Side-chain replacements in an antibody Fv directed at a colicin E3-like ribonuclease domain

The target was a bacterial colicin E3-like ribonuclease domain-containing protein.

Target sequence: MPDGGGEDRKENPNKSESPTWKDKKMKNEGNGVKSTGKGKKKRFYDWDYTHNDIEVYDRNRRHLGSMNPTTGKMYKGPVKGRVLPK

Starting Fv, with residues numbered sequentially along each chain: VH: EVQLVQSGAEVKKPGESLKISCKGSGYIFPFSYIGWVRQMPGKGLEWMGDIEPFYSEITYSEKFKVQVTISADKSISTAYLQWSSLKASDTAMYYCARWDDDVFVLFDWFTDYWGQGTLVTVSS VL: DIVMTQTPLSLSVTPGQPASISCRSSQSLDDDDGDTYLHWYLQKPGQSPQLLIYKVSNRYSGVPDRFSGSGSGTDFTLKISRVEAEDVGVYYCSQDSEDPDTFGQGTKVEIK

Structure prediction before any mutation:
Amino acid sequence: MPDGGGEDRKENPNKSESPTWKDKKMKNEGNGVKSTGKGKKKRFYDWDYTHNDIEVYDRNRRHLGSMNPTTGKMYKGPVKGRVLPK
Amino acid sequence: EVQLVQSGAEVKKPGESLKISCKGSGYIFPFSYIGWVRQMPGKGLEWMGDIEPFYSEITYSEKFKVQVTISADKSISTAYLQWSSLKASDTAMYYCARWDDDVFVLFDWFTDYWGQGTLVTVSS
Amino acid sequence: DIVMTQTPLSLSVTPGQPASISCRSSQSLDDDDGDTYLHWYLQKPGQSPQLLIYKVSNRYSGVPDRFSGSGSGTDFTLKISRVEAEDVGVYYCSQDSEDPDTFGQGTKVEIK
């Protein structure tokens, strides 16, 4: 269900309807993870089914924040200690 | 709006220490890499290094890696460039710049913002 | 390090005439994804550098369409279709395909 908590999440699309998640620049990394960029600027992306948004991680798979799945804008900051498992 | 505001011009003598600053506003500071660029008088641009402030991930150009220290204080959205012992050859304009870490990087919408520059003059 | 070589280093243009700046890299700037990590900056007199073109041919926000970029691999070109007085300054190509980032030497554009 796309209607989670909070005002921002009322309008979030499902994963299959997210223009951001479906953007051709995002590469499949396996296990439902996508990526963009390279080197120190590489970013990993994981869908958050709880909030229907996109969790963003740095090249070392450490959390950078959450991204609006329609606009591609970051709207939440990083959570220290949160990592994207390999 | 995104802004990078640098500390004011410095006139120093060889052997003195110096720390110059670059304060970011209008974006979520810890996301973006902040880079430092040197421009010697009458010369081109040289990338010195950069920092990702949330995790303190620092990359130096090999040329500058032992000459300067790059750091940040994310609590006040500020990056720093610092010398322990200035030389006359450090006389230059120093820019900070925010590179590609805008929210739109994935879609080729990244922004690139530069500070106004800090002129550092080192002379006897 | 990737060496970026610009030609010419200086260029004097009659207002309204075209200008062309070449940038050559010591190794390919293309990646497997079809992206090419070559960018162009302008530094106007007394100002900080500003981004003009990113990833070869994409005009940054607010950049007039008289600016265009092209090229691939190791050979790149910035063109100004009709040079205006506000276009005076030093143009730099840069790469961030490999660490460290590097710049070309700059091309100074003046009005005759």
């Amino acid at each position: 269900m796309p209607d989670g908590g909070g005002e921002d999440r009322k309008e979030n699309p499902n994963k299959s309807e997210s223009p951001t998640w479906k953007d051709k620049k995002m590469k499949n990394e396996g296990n439902g993870v996508k990526s963009t960029g390279k080197g120190k600027k590489k970013r990993f992306y994981d869908w958050d089914y709880t909030h229907n948004d996109i969790e963003v991680y740095d090249r070392n798979r450490r959390h950078l924040g959450s991204m609006n799945p329609t606009t591609g804008k970051m709207y939440k900051g990083p959570v220290k200690g949160r990592v994207l498992p390999k | 709006e995104v802004q990078l505001v640098q500390s004011g011009a410095e006139v120093k003598k060889p052997g003195e220490s110096l720390k110059i600053s670059c304060k970011g506003s209008g974006y979520i500071f810890p996301f973006s890499y902040i880079g430092w660029v040197r421009q010697m008088p009458g010369k081109g641009l040289e990338w010195m290094g950069d920092i990702e402030p949330f995790y303190s991930e620092i990359t130096y150009s090999e040329k500058f890696k032992v000459q300067v220290t790059i750091s940040a204080d994310k609590s006040i959205s500020t990056a720093y460039l610092q010398w322990s012992s200035l030389k006359a050859s450090d006389t230059a304009m120093y820019y900070c710049a925010r590179w590609d870490d805008d929210v739109f990087v994935l879609f080729d919408w990244f922004t690139d913002y530069w500070g106004q520059g800090t002129l550092v003059t080192v002379s006897s | 390090d990737i060496v970026m070589t610009q030609t010419p280093l200086s260029l004097s243009v009659t207002p309204g005439q075209p200008a062309s700046i070449s940038c050559r890299s010591s190794q390919s700037l293309d990646d497997d994804d079809g992206d090419t990590y070559l960018h162009w900056y302008l530094q106007k007199p007394g100002q900080s550098p500003q981004l003009l073109i990113y990833k070869v041919s994409n005009r940054y926000s607010g950049v007039p369409d008289r600016f265009s970029g092209s090229g691939s691999g190791t050979d790149f070109t910035l063109k100004i279709s009709r040079v205006e007085a506000e276009d005076v300054g030093v143009y730099y190509c840069s790469q961030d395909s490999e660490d460290p980032d590097t710049f070309g030497q700059g091309t100074k554009v003046e009005i005759k």

All structures and binding effects described here were predicted by computation, and none was measured.

1. The mutant carrying heavy p.Val103Leu and p.Phe107Tyr probably bound the target about as well as the starting design, which remained the incumbent. Both positions lay in CDR-H3. Neither valine nor leucine at heavy position 103 touched the target consistently. Heavy Phe107 had rested against target Asp23, whereas the tyrosine found no lasting partner, and elsewhere light Asp99 gained a salt bridge to target Arg59. The contact with target Asp23 therefore seemed either minor or readily compensated.

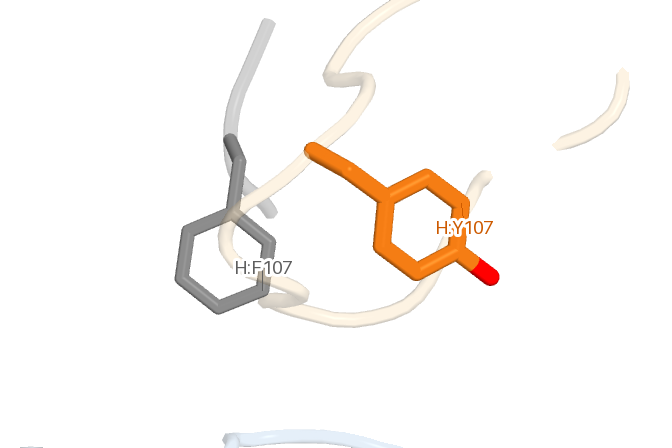
Heavy p.Phe107Tyr is shown with the old side chain in gray and the new in orange, with no target residue (otherwise blue) near enough to be drawn. Only one of the repeated predictions is pictured each time, with dashes for its possible hydrogen bonds; only those that persist from model to model count as bonds in the text.

2. With heavy p.Tyr55Glu and p.Phe107Lys on the binder, predicted binding was down against the incumbent. Heavy Tyr55, in CDR-H2, had lain against target Arg62 and Leu64 while hydrogen-bonding to the backbone of target His63. The new charges looked complementary to target Arg62 and Asp23, but the mutant could not be placed reliably on the target. Charge may have been a poor substitute for aromatic packing, although the two replacements could not be judged separately.

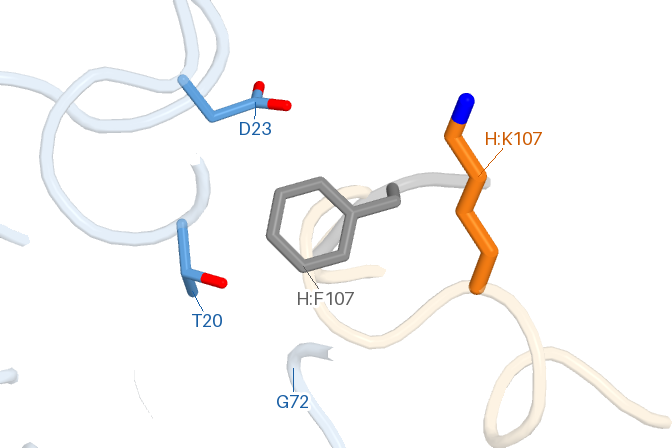
Heavy p.Phe107Lys is superimposed on the earlier design's pose, beside target Thr20, Asp23 and Gly72.

3. The binder with heavy p.Phe54Asp and p.Phe107Tyr was expected to bind less avidly than the incumbent. Heavy Phe54, in CDR-H2, had packed against target Pro78, and no dependable model of the new contacts emerged. Because the tyrosine had been tolerated in the first mutant, suspicion fell on the aspartate, whose carboxylate would be costly to bury against a nonpolar proline ring.

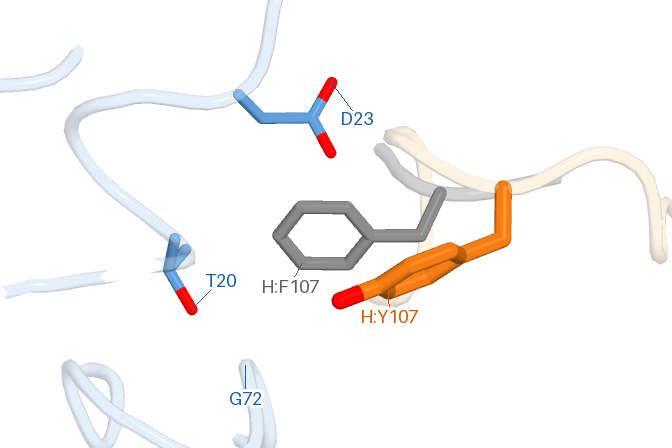
Heavy p.Phe107Tyr is shown with target Thr20, Asp23 and Gly72.

4. Where heavy p.Tyr55Glu and p.Glu57Asp were made, the computed affinity slipped. Heavy Glu57 had formed a salt bridge with target Arg62, the same residue that heavy Tyr55 leaned on. The mutant's binding geometry was uncertain, but removing the ring and shortening the neighbouring acid plausibly loosened the hold of CDR-H2 on this arginine, despite the added negative charge.

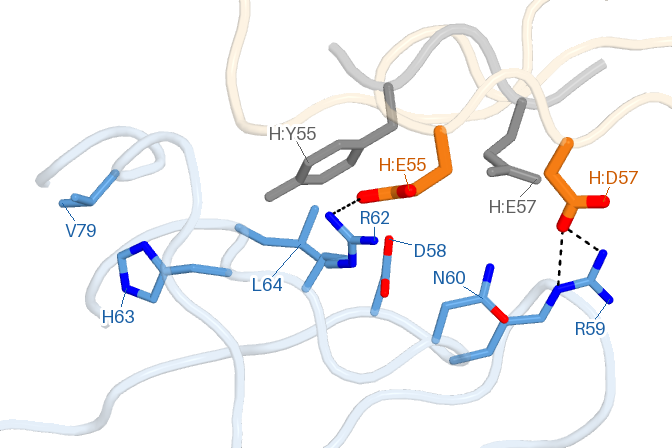
Heavy p.Tyr55Glu and p.Glu57Asp appear with target residues including Arg59, Arg62, His63 and Leu64.

5. Versus the incumbent, the mutant with heavy p.Tyr55Ile and p.Glu57Trp was probably a much weaker binder. No trustworthy pose was obtained, so any explanation rested on the former contacts. Isoleucine lacked the tyrosine's flat ring and hydroxyl, and tryptophan could not form a salt bridge with target Arg62. Hydrophobic bulk apparently did not satisfy this partly polar patch.

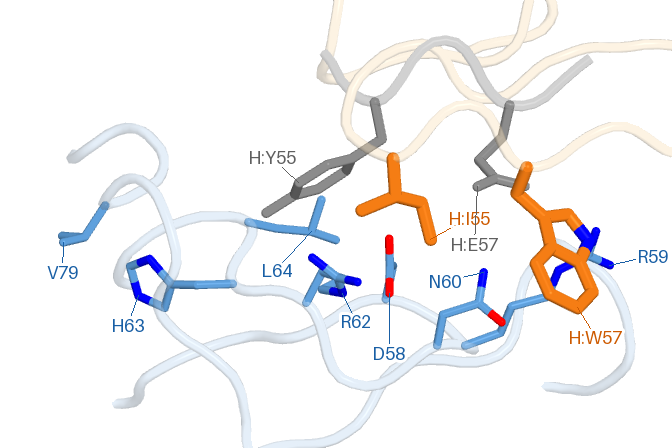
Heavy p.Tyr55Ile and p.Glu57Trp appear with target residues including Asp58, Arg62, His63 and Leu64.

6. Heavy p.Thr59Ser, p.Trp99Leu and p.Phe104Pro were together expected to leave binding much as it was, and they were not retained. Serine at heavy position 59, in CDR-H2, only grazed target Lys40, as threonine had. In CDR-H3, the packing of heavy Trp99 against target Lys41 gave way to a hydrogen bond from the leucine's backbone. Heavy Pro104 reached target Tyr45 and Met67, whereas the phenylalanine had lacked a stable contact. These gains and losses may have cancelled.

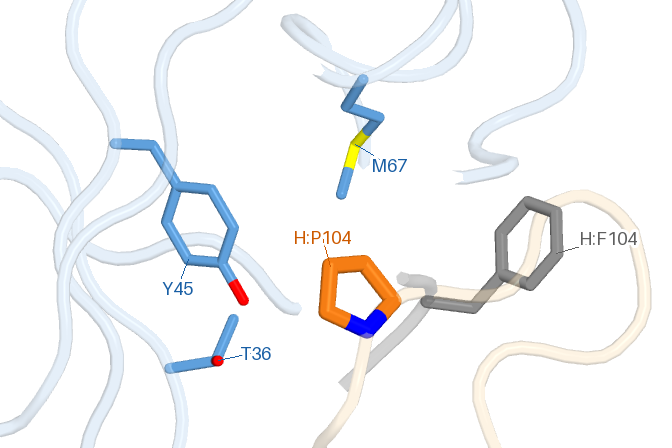
Heavy p.Phe104Pro is shown near target Thr36, Tyr45 and Met67, with the old binder superimposed on the new pose.

7. The light p.Asp33Ser mutant probably bound the target about as well as the incumbent, which was kept. In CDR-L1, light Asp33 had packed against target Lys27 and formed a salt bridge with it, while the serine touched target Lys25 instead. Light Asp30 and Ser97 added contacts with target Lys38, and light Asp99 paired with target Arg59. The original salt bridge thus appeared dispensable, perhaps because other light-chain contacts made up for it.

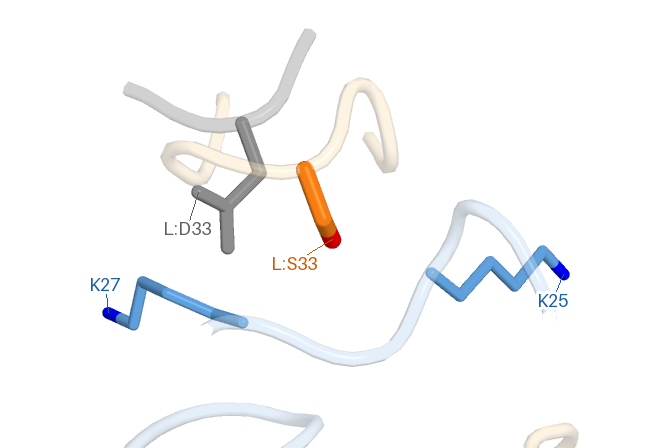
Light p.Asp33Ser is shown with target Lys25 and Lys27.

8. Heavy p.Tyr33Asp and p.Tyr55Arg brought modelled binding down relative to the incumbent. Heavy Tyr33, in CDR-H1, had both packed against target Lys40 and hydrogen-bonded to its backbone, a double role that a short aspartate would struggle to fill. Arginine at heavy position 55 also risked repulsion from target Arg62. Either effect could have contributed, but the complex was too uncertain to distinguish them.

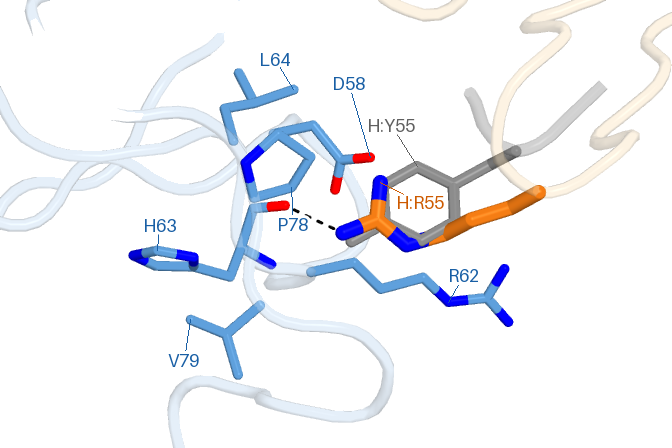
Heavy p.Tyr55Arg appears with target residues including Asp58, Arg62, His63 and Leu64.

9. The binder with heavy p.Tyr33Phe, p.Tyr55Gln and p.Phe107Tyr was predicted to bind less avidly than the incumbent. Its placement on the target was again unresolved. Phenylalanine kept the ring at heavy position 33 but lacked the hydroxyl for bonding to the backbone of target Lys40, while glutamine kept polarity at heavy position 55 but lacked the ring. The result suggested that at least one of these tyrosines needed both features.

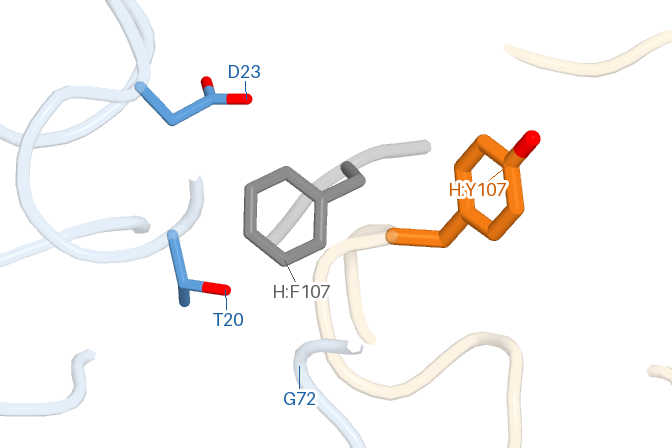
Heavy p.Phe107Tyr is overlaid on the earlier design's pose, next to target Thr20, Asp23 and Gly72.

10. Where heavy p.Phe54Val was combined with light p.Asp33Ser and p.Ser97Tyr, predicted affinity climbed, and this mutant became the incumbent. Heavy Val54 kept the contact with target Pro78 and added target Leu64, consistent with a site suited to a nonpolar side chain. Light Ser33 stayed against target Lys27, with a hydrogen bond in place of the salt bridge. In CDR-L3, light Ser97 had hydrogen-bonded to target Lys38, and the tyrosine now packed against that lysine, whose long aliphatic stem offered a natural surface for a ring. Elsewhere, heavy Ile28 met target Tyr75 and heavy Trp109 met target Lys73, although heavy Glu52 approached the like-charged target Asp58. Since light p.Asp33Ser alone had been neutral, the gain probably involved one or both of the other replacements.

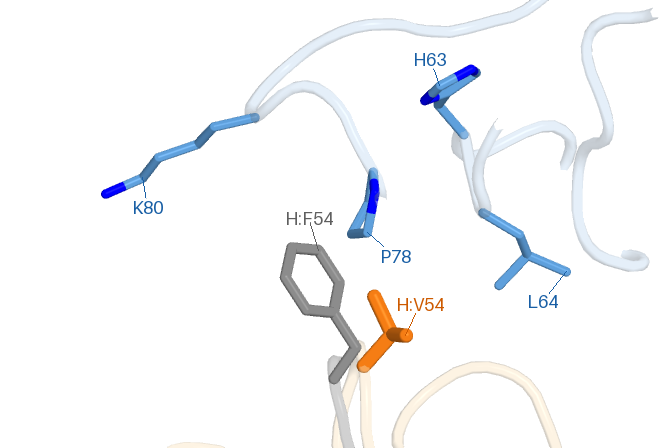
Heavy p.Phe54Val is shown with target His63, Leu64, Pro78 and Lys80.

11. Versus that incumbent, the mutant with heavy p.Ile28Tyr and p.Leu106Gly was probably the stronger binder, and both replacements were carried forward. In CDR-H1, heavy Ile28 had touched target Met74, Tyr75 and Lys76, whereas the tyrosine lay against target Met74 and Gly77. In CDR-H3, heavy Leu106 had contacted target Pro19, Thr20 and Asp23, while glycine merely brushed target Asp23 and Lys25. The binder shifted, bringing heavy Phe31, Tyr55 and Val103 against target Val56, Leu64 and Gly72, respectively, and parting heavy Trp109 from target Lys73. A more flexible loop or the new ring may have allowed a better seating, but neither was tested alone.

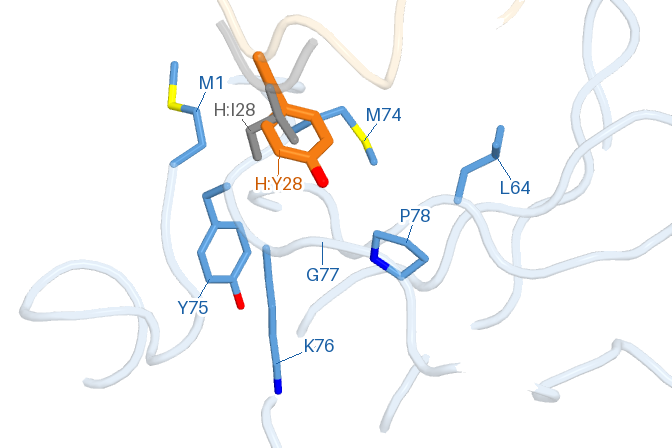
Heavy p.Ile28Tyr appears with target residues including Met74, Tyr75, Lys76 and Gly77.

12. Heavy p.Phe31Leu was expected to weaken binding and was set aside. In the incumbent, this CDR-H1 phenylalanine covered a hydrophobic patch formed by target Val56, Leu64 and Met74. Leucine retained only the methionine, and light Tyr97 lost a backbone hydrogen bond to target Lys38. A new hydrogen bond from the leucine's backbone to target Arg43 did not compensate, nor did salt bridges from light Asp31 and Asp101 to target Lys27 and Lys40, respectively. This isolated replacement suggested that the patch favored a broad aromatic ring over a smaller aliphatic group.

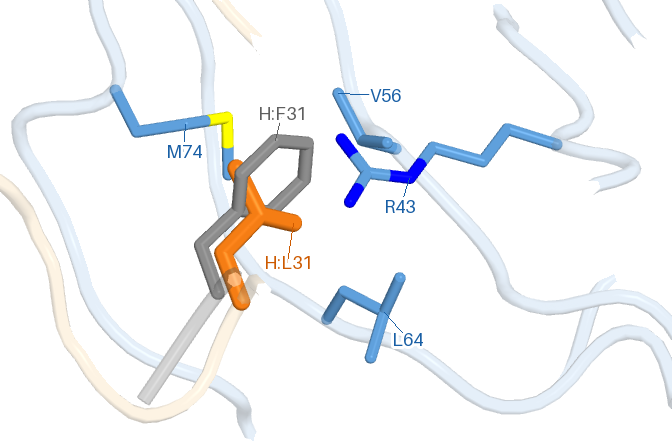
Heavy p.Phe31Leu is shown with target Arg43, Val56, Leu64 and Met74.

13. The mutant with heavy p.Phe31Leu, p.Phe107Val and p.Trp109Ile probably bound the target less well than the incumbent. Heavy Leu31 now reached target Arg43, Leu64 and Met74, but still missed target Val56. In the incumbent's pose, heavy Phe107 had nestled among target Thr20, Asp23, Met26, Thr36, Tyr45 and Met67. Heavy Trp109 had packed against target Lys41 and Arg43 and hydrogen-bonded to the lysine's backbone. Neither smaller CDR-H3 side chain maintained a contact, though the cost of this was unclear because heavy p.Phe31Leu was unfavorable by itself.

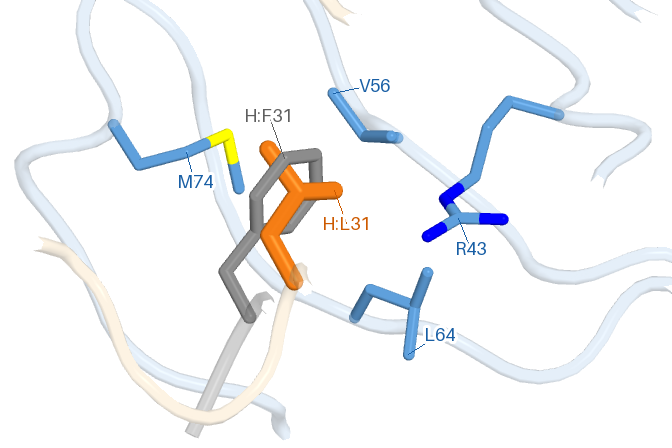
Target Arg43, Val56, Leu64 and Met74 are drawn around heavy p.Phe31Leu.

14. With heavy p.Tyr28Ser, p.Tyr55Asn and p.Trp99Glu on the binder, computed binding was far down against the incumbent. Heavy Ser28 lost the tyrosine's contacts with target Met74 and Gly77. Heavy Asn55 still touched target Arg62 and hydrogen-bonded to target Asp58, but let go of target His63 and Leu64. Heavy Glu99 stayed against target Lys41 and added a salt bridge to target Lys40, while light Tyr97 and Asp99 lost contacts with target Lys38 and Lys40, respectively. The new polar interactions apparently could not repay the lost aromatic packing, although no single replacement could be blamed.

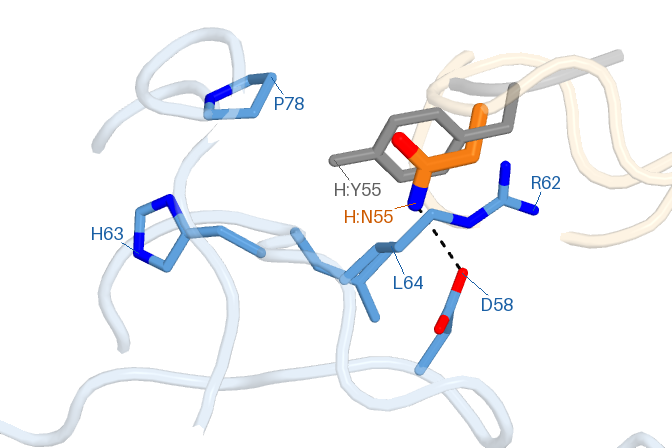
Heavy p.Tyr55Asn is shown with target Asp58, Arg62, His63, Leu64 and Pro78.

15. The binder with heavy p.Asp102Ile was expected to bind more avidly than the incumbent, and it took its place. Neither residue at this CDR-H3 position touched the target persistently, so direct contacts did not explain the gain. The pose shifted, and heavy Asp100 formed a salt bridge with target Arg43, heavy Thr59 hydrogen-bonded to target Lys40, and heavy Trp99 exchanged its packing against target Lys41 for a backbone hydrogen bond. Heavy Glu52 moved away from the like-charged target Asp58, while heavy Glu57 ceased to pack against target Arg62. The isoleucine may have acted indirectly, by altering the conformation of a strongly acidic loop.

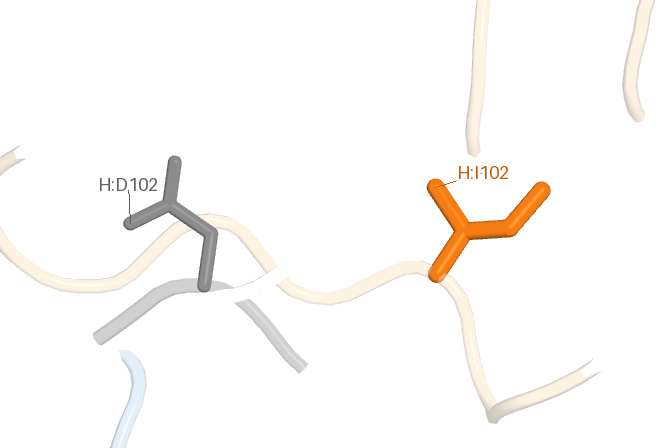
Heavy p.Asp102Ile is shown with the old binder superimposed on the new pose and no target residue within drawing range.

The best design overall carried heavy p.Ile28Tyr, p.Phe54Val, p.Asp102Ile and p.Leu106Gly with light p.Asp33Ser and p.Ser97Tyr. It was predicted to bind far better than the starting Fv, and its interface was modelled with moderate confidence.

Final sequence: VH: EVQLVQSGAEVKKPGESLKISCKGSGYYFPFSYIGWVRQMPGKGLEWMGDIEPVYSEITYSEKFKVQVTISADKSISTAYLQWSSLKASDTAMYYCARWDDIVFVGFDWFTDYWGQGTLVTVSS VL: DIVMTQTPLSLSVTPGQPASISCRSSQSLDDDSGDTYLHWYLQKPGQSPQLLIYKVSNRYSGVPDRFSGSGSGTDFTLKISRVEAEDVGVYYCSQDYEDPDTFGQGTKVEIK

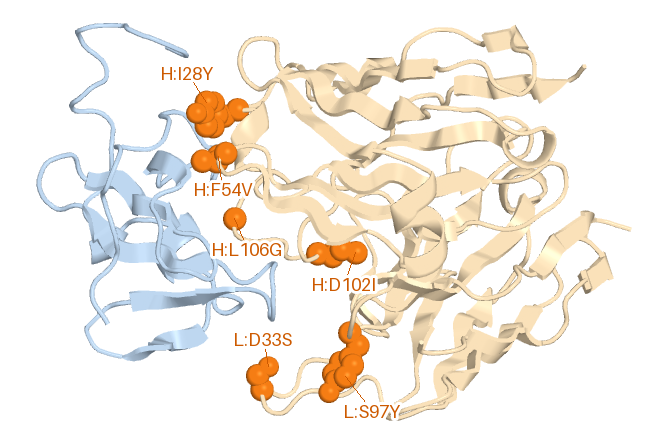
The whole final complex is shown with the target in pale blue, the binder in pale orange and the side chains that differ from the start as orange spheres.

The predictions favored a binder that covered target Leu64, Met74, Gly77 and Pro78 with aromatic and nonpolar side chains. The clearest case was phenylalanine at heavy position 31, flanked by heavy Tyr28 and Val54, each of which arrived with other replacements. Tyrosines at heavy positions 33 and 55 combined packing with hydrogen bonds to the target backbone. Every mutant lacking heavy Tyr55 fared worse, although it was never replaced alone.

Around the target's basic residues, the favored design supplied acids: heavy Asp50 and light Asp99 for target Lys40, light Asp96 and Asp101 for target Lys41, heavy Asp100 for target Arg43, and heavy Glu57 for target Arg62. Light Tyr37 and Tyr97 lay against target Lys38, and serine sufficed at light position 33, with light Asp35 pairing with target Lys27. In CDR-H3, the predictions favored heavy Ile102 in a loop containing heavy Gly106, an arrangement in which heavy Trp109 met target Tyr45, Met67 and Gly72. They disfavored shrinking heavy Phe31 to leucine, as well as combinations that put a charge at heavy position 54 or 55, replaced heavy Tyr33 or Glu57, or traded several interface rings for smaller side chains.